The target was the Mu-like prophage FluMu gp41 family protein from Piscirickettsia salmonis.

Target sequence: MKSITLTEETVFPSLNIKEGKAEDFQRKELQLSALKYKHFRSSLGYPEEEQMHHMMMMVSKLTEDELGELSTDDTAEISEYIFNAIEKYVRLGQRVTQVPAN

Starting minibinder sequence: MSFEERMQLFRLLMRVLRAASEGDREEALRRIEEYVDVFRAYDPNVPDSVVEGLLDLAEKFFEESEEEEQ

All structures and binding effects described here were inferred by computation, not observed in experiments.

The first candidate was E52R/G53S/F62L, in binder helix 3. E52 had grazed target G93 and Q94, G53 had grazed target Y89, V90 and G93, and F62 had no stable contact. It was predicted to be a better binder than the start and became the working design. S53 packed against target Y89 and V90 and hydrogen-bonded to their backbone and that of G93, although binder R6 lost its salt bridge to target E80. R52 and L62 made no lasting contact, so the small, polar serine was the likeliest contributor, though it was not tested alone.

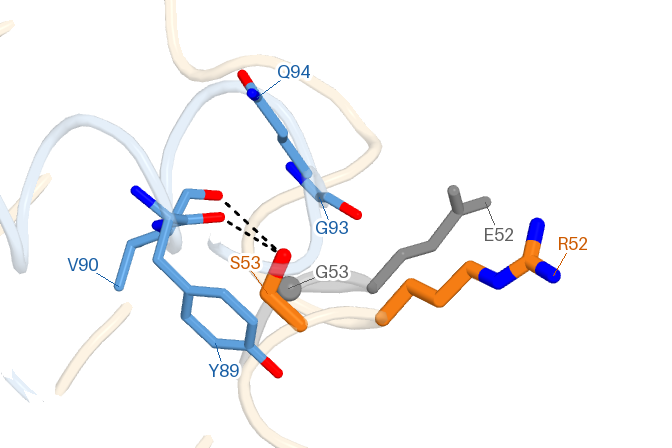
G53S and E52R near target Y89, V90, G93 and Q94, with old side chains gray, new ones orange and target residues blue. These views use one predicted model apiece and draw its polar contacts as dashes; the text counts only contacts that most of the models share.

D43E/E64Q changed two acids, which formed salt bridges from the binder's loop to target R91 and from helix 3 to target R41, respectively. The variant was predicted to bind about as well as the working design, which was retained. E43 kept its bridge, while Q64 only packed on R41 and lost contact with target Y37, suggesting that this charge pair was dispensable.

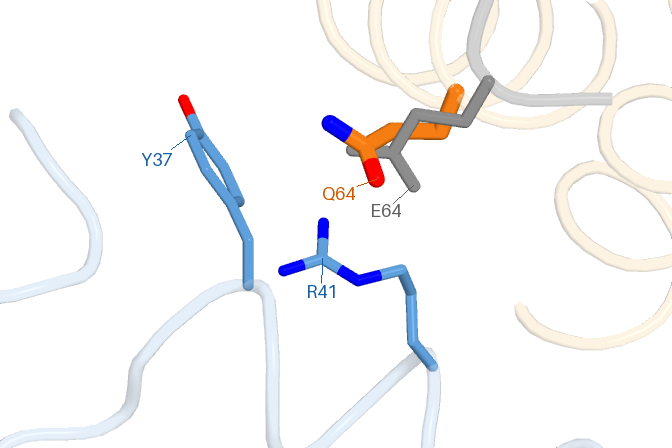
E64Q beside target Y37 and R41.

F39D/D43W replaced the helix 2 phenylalanine lying against target R91 and the loop aspartate paired with it. The computed effect was strongly affinity-reducing. Neither new residue held a target contact, so losing both packing and charge pairing at R91 probably hurt.

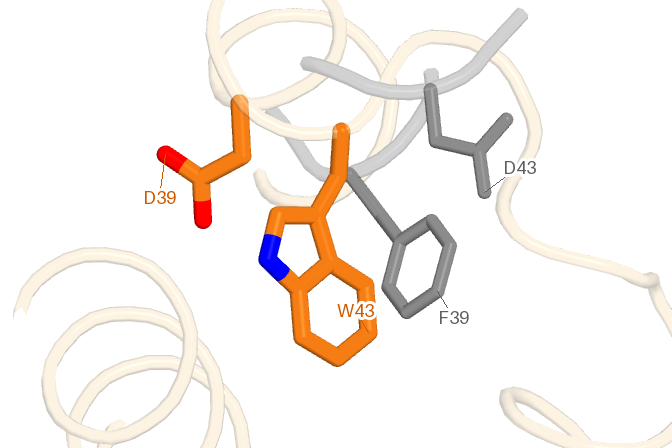
F39D and D43W, with the old binder laid onto the new pose.

L17I/S53A/L57K altered helix 1's contact with target F40 and L44, the serine's hydrogen bonds, and helix 3's packing on target Y37 and Y89. It was predicted to be highly unfavorable for binding. The pose shifted, with I17 meeting target F40, Y89 and V90, A53 disengaging and K57 only brushing target R95. Removing a hydroxyl and putting charge beside aromatic rings were both plausible costs.

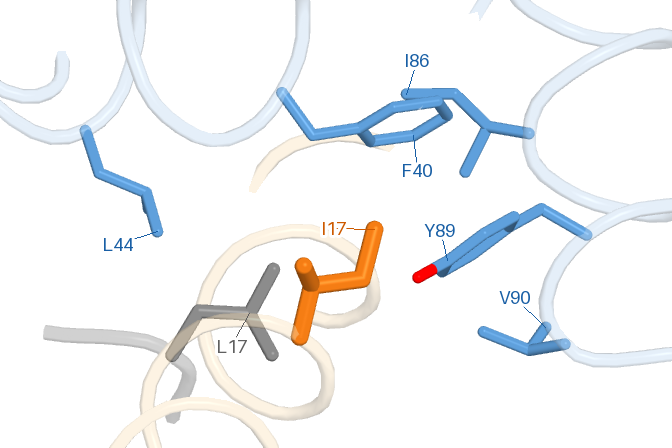
L17I among target F40, L44, I86, Y89 and V90.

In R6K/V50L/S53L, the original helix 1 arginine had touched target F83, N84 and E87, while V50 and S53 in helix 3 had both rested on target V90. The modelled grip loosened sharply. K6 kept F83 and paired with target E80, L50 lost contact, and L53 retained only V90 packing. Leucine has no hydroxyl, which may have left the target backbone short of a partner.

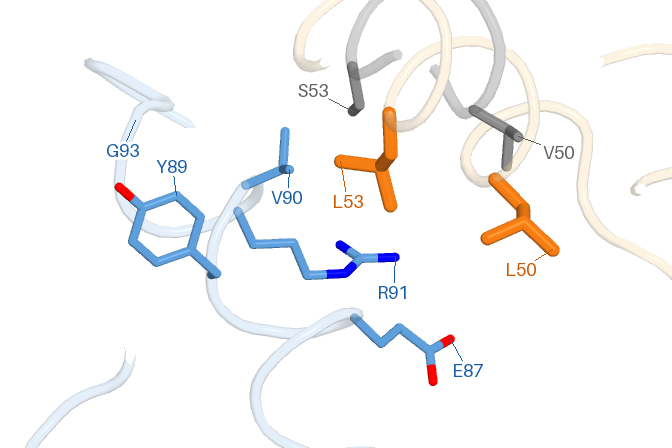
S53L and V50L near target Y89, V90, R91 and G93.

S53L/L57F enlarged the hydrogen-bonding serine and the leucine on target Y37 and Y89. In the prediction, it behaved as a severely compromised binder. F57 additionally reached target F40, but L53 again made no hydrogen bonds. Extra hydrophobic contact apparently could not replace them, or the ring itself fitted poorly.

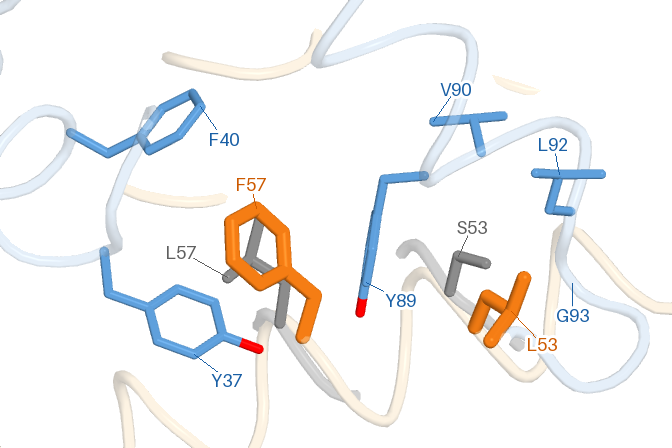
S53L and L57F near target Y37, F40, Y89 and V90.

R6L/S21Y/K60H changed the arginine at target F83, N84 and E87, a helix 1 serine skimming target L44, and a helix 3 lysine on target Y37. It was predicted to be a far poorer binder than the working design. No reliable pose emerged, so contacts could not explain the result, though leucine could not have supplied arginine's polar bonds.

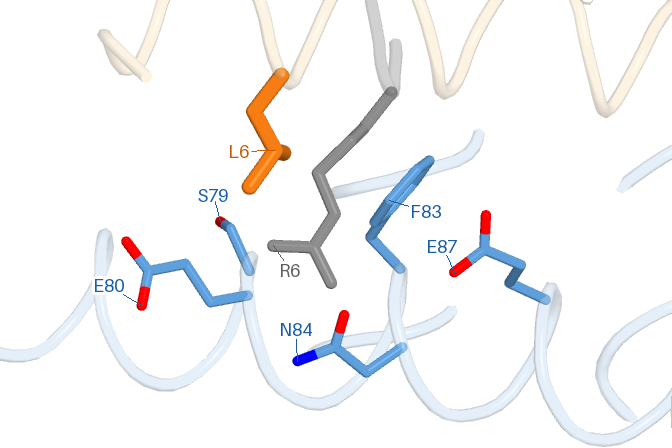
R6L near target E80, F83, N84 and E87.

S21F/F39E/F61M replaced the serine near target L44, the ring on target R91, and a helix 3 ring spanning target Y37, F40, R41 and L44. This variant was computed to be a worse binder. F21 packed on R41 and L44, and E39 formed a salt bridge with R91, but neither M61 nor binder M14 now reached F40. The new contacts perhaps failed to offset the lost aromatic packing.

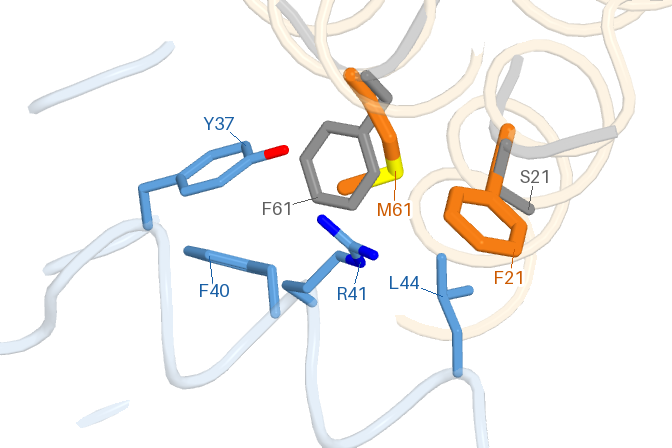
F61M and S21F beside target Y37, F40, R41 and L44.

L17F/L57T exchanged the leucines lying on target F40 and L44 and on target Y37 and Y89, respectively. The prediction marked it as strongly affinity-reducing. F17 kept the same partners, whereas T57 scarcely reached Y89. The short, polar threonine probably left that aromatic surface poorly covered.

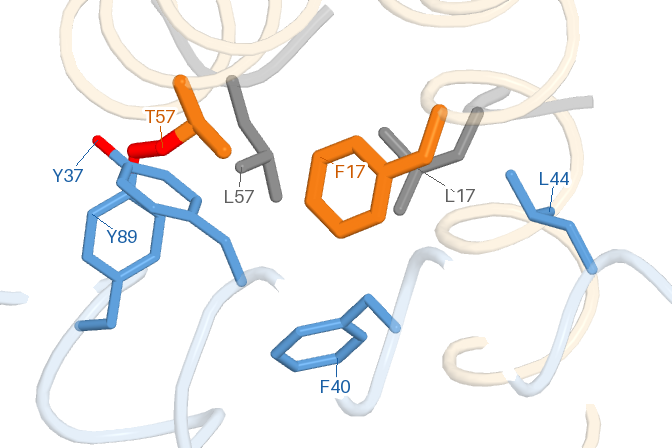
L17F and L57T near target Y37, F40, L44 and Y89.

N45S/V50A shortened a loop asparagine without stable target contacts and the valine on target V90. It was predicted to be favorable for binding and became the working design, joining E52R/G53S/F62L. S45 hydrogen-bonded to target R91, and although A50 hardly touched V90, binder F39 gained packing on target E87 and V90. The smaller residues may together have let this region settle closer.

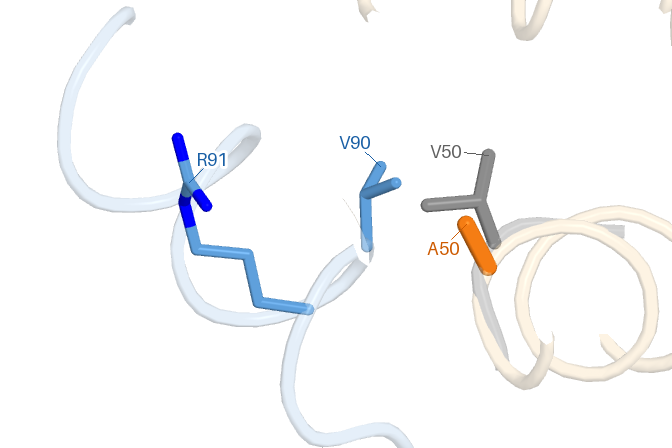
V50A beside target V90 and R91.

R6K/V51A/K60L changed the arginine at target F83, N84 and E87, a helix 3 valine with no steady target partner, and the lysine on target Y37. The predicted grip neither tightened nor loosened appreciably, and the mutations were not kept. K6 held F83 and switched its salt bridge to target E80, A51 stayed uninvolved, and L60 still packed on Y37. Position 60 seemed not to need a charge.

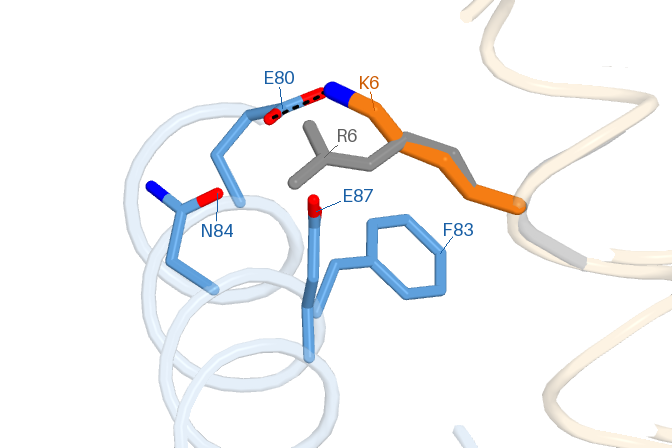
R6K near target E80, F83, N84 and E87.

D56A/F61A trimmed a helix 3 aspartate grazing target Y89 and Q94 and the ring covering target Y37, F40, R41 and L44. The modelled variant behaved much like the working design, which stayed. A56 brushed Y89 and A61 touched only Y37. The contacts did not explain this tolerance, but it suggested that F61 mattered less than its broad footprint implied.

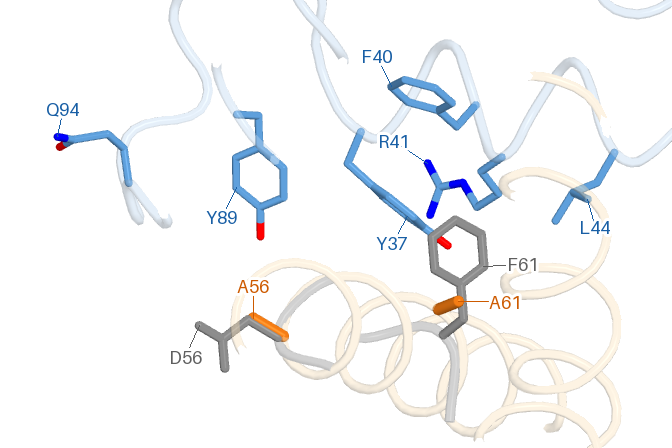
F61A and D56A near target Y37, F40, R41, L44 and Y89.

F3R/R6K/L54V replaced both F3 and R6, which packed on target F83 from helix 1, and a helix 3 leucine just reaching target V90. It was predicted to be on par with the working design and was not adopted. R3 hydrogen-bonded to target S79, K6 again held F83 and E80, and V54 packed on V90. This edge of the interface appeared to accept alternative contacts.

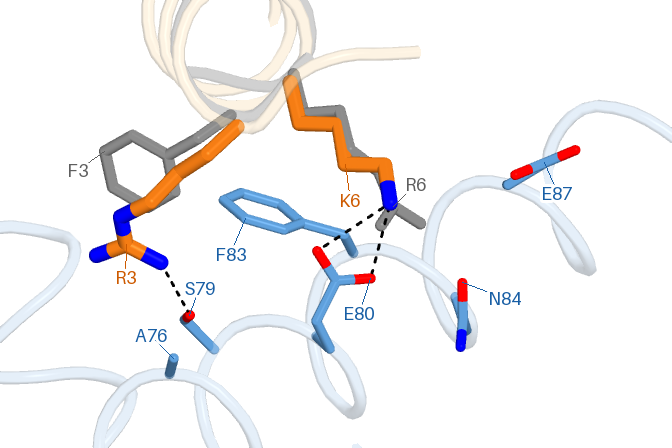
R6K and F3R near target S79, E80, F83 and E87.

R18S/S53E changed two residues that hydrogen-bonded to the target's backbone, at L44 from helix 1 and at Y89 and V90 from helix 3. The variant was predicted to be a much worse binder. It had no trustworthy pose, leaving the cause uncertain. Serine might have been too short at 18, and glutamate would be ill-suited to facing backbone carbonyls.

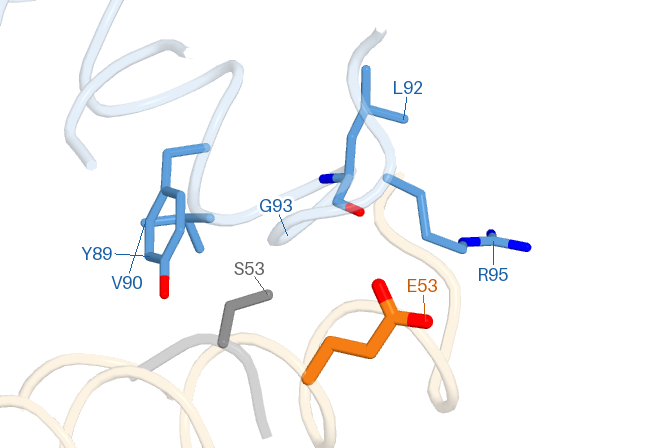
S53E near target Y89, V90 and G93, with the variant laid onto the earlier design's pose.

M14W/L57F enlarged the helix 1 methionine nestled among target F40, S43, L44 and Q51, and the leucine on target Y89. Its computed effect was strongly affinity-reducing. W14 gained target E48 and a hydrogen bond to Q51 but left F40 and S43. F57 spread onto target Y37, F40, V96 and T97, while binder S53 lost its hold on target V90. The rings probably disturbed a close fit.

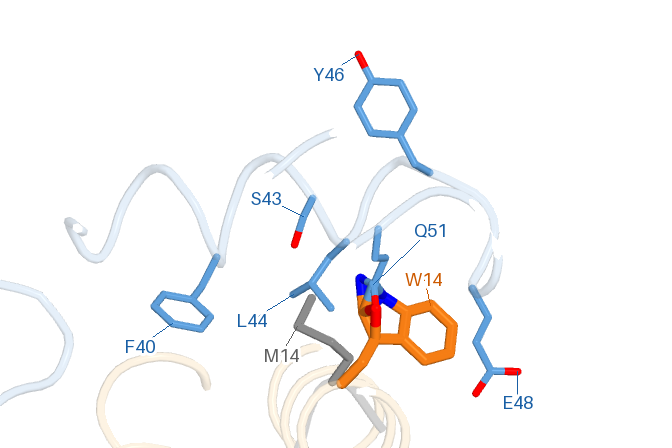
M14W among target F40, S43, L44, E48 and Q51.

F10I/M14Y replaced the helix 1 ring packed against target Q51, M52, M55 and I86, along with the methionine at target F40, S43, L44 and Q51. It was predicted to be very unfavorable for binding. With no dependable pose, underfilling one site and crowding the other remained only a possible explanation.

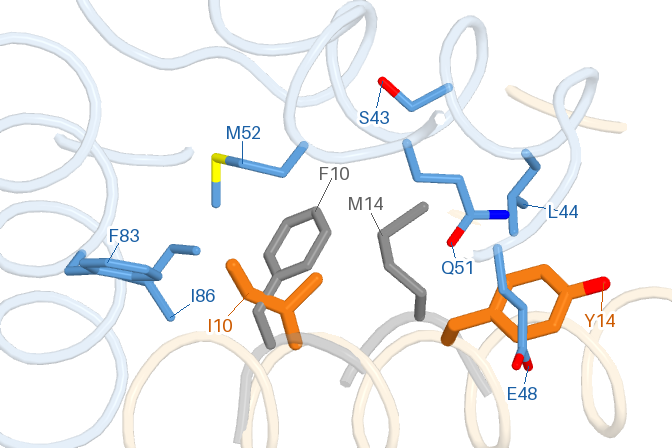
M14Y and F10I near target L44, Q51, M52 and I86, with the variant laid onto the earlier design's pose.

M14W/R15I changed the same methionine and the adjacent arginine, which formed a salt bridge with target E48. The predicted grip weakened greatly. No convincing pose was found, though bulk at 14 and the removal of a charge pair could each have contributed.

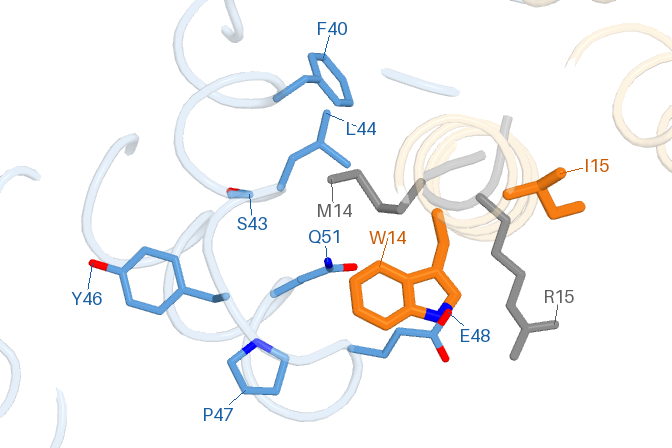
M14W and R15I near target F40, L44, E48 and Q51, with the variant laid onto the earlier design's pose.

The best design overall carried N45S/V50A/E52R/G53S/F62L. It was predicted to bind far better than the start, with a confidently modelled interface.

Final sequence: MSFEERMQLFRLLMRVLRAASEGDREEALRRIEEYVDVFRAYDPSVPDSAVRSLLDLAEKFLEESEEEEQ

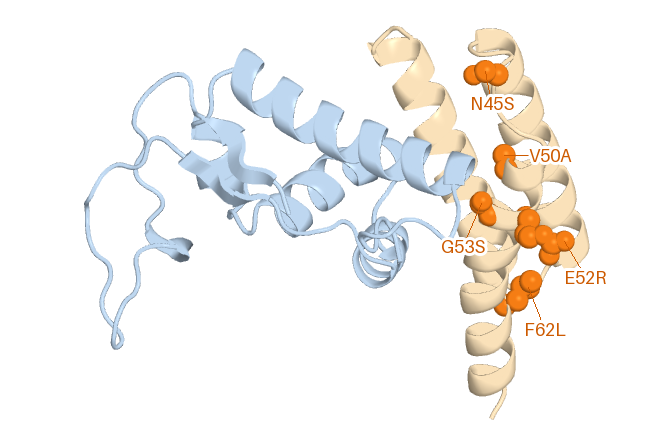
The final complex, with the target pale blue, the binder pale orange and side chains that differ from the start as orange spheres.

The predictions favored a binder that covered the target's hydrophobic surface around F40, L44, M52, I86 and Y89 with F10, a flexible M14, and leucines at 17 and 57. They also favored a small hydrogen-bonding serine at 53 against the backbone of target Y89 and V90. Around target R91, the preferred binder combination was aromatic F39, acidic D43 or E43, and serine at 45 with alanine at 50. Arginine or lysine suited binder position 6, and the best design retained R15 and R18 at target E48 and L44. Binder positions 3, 56, 60, 61 and 64 tolerated the changes made in the neutral candidates.

The predictions disfavored aromatic bulk at binder positions 14 and 57, polar residues at 57, acids at 39, and every tested replacement of S53. Because mutations always came in groups, these preferences were patterns across candidates, not isolated effects.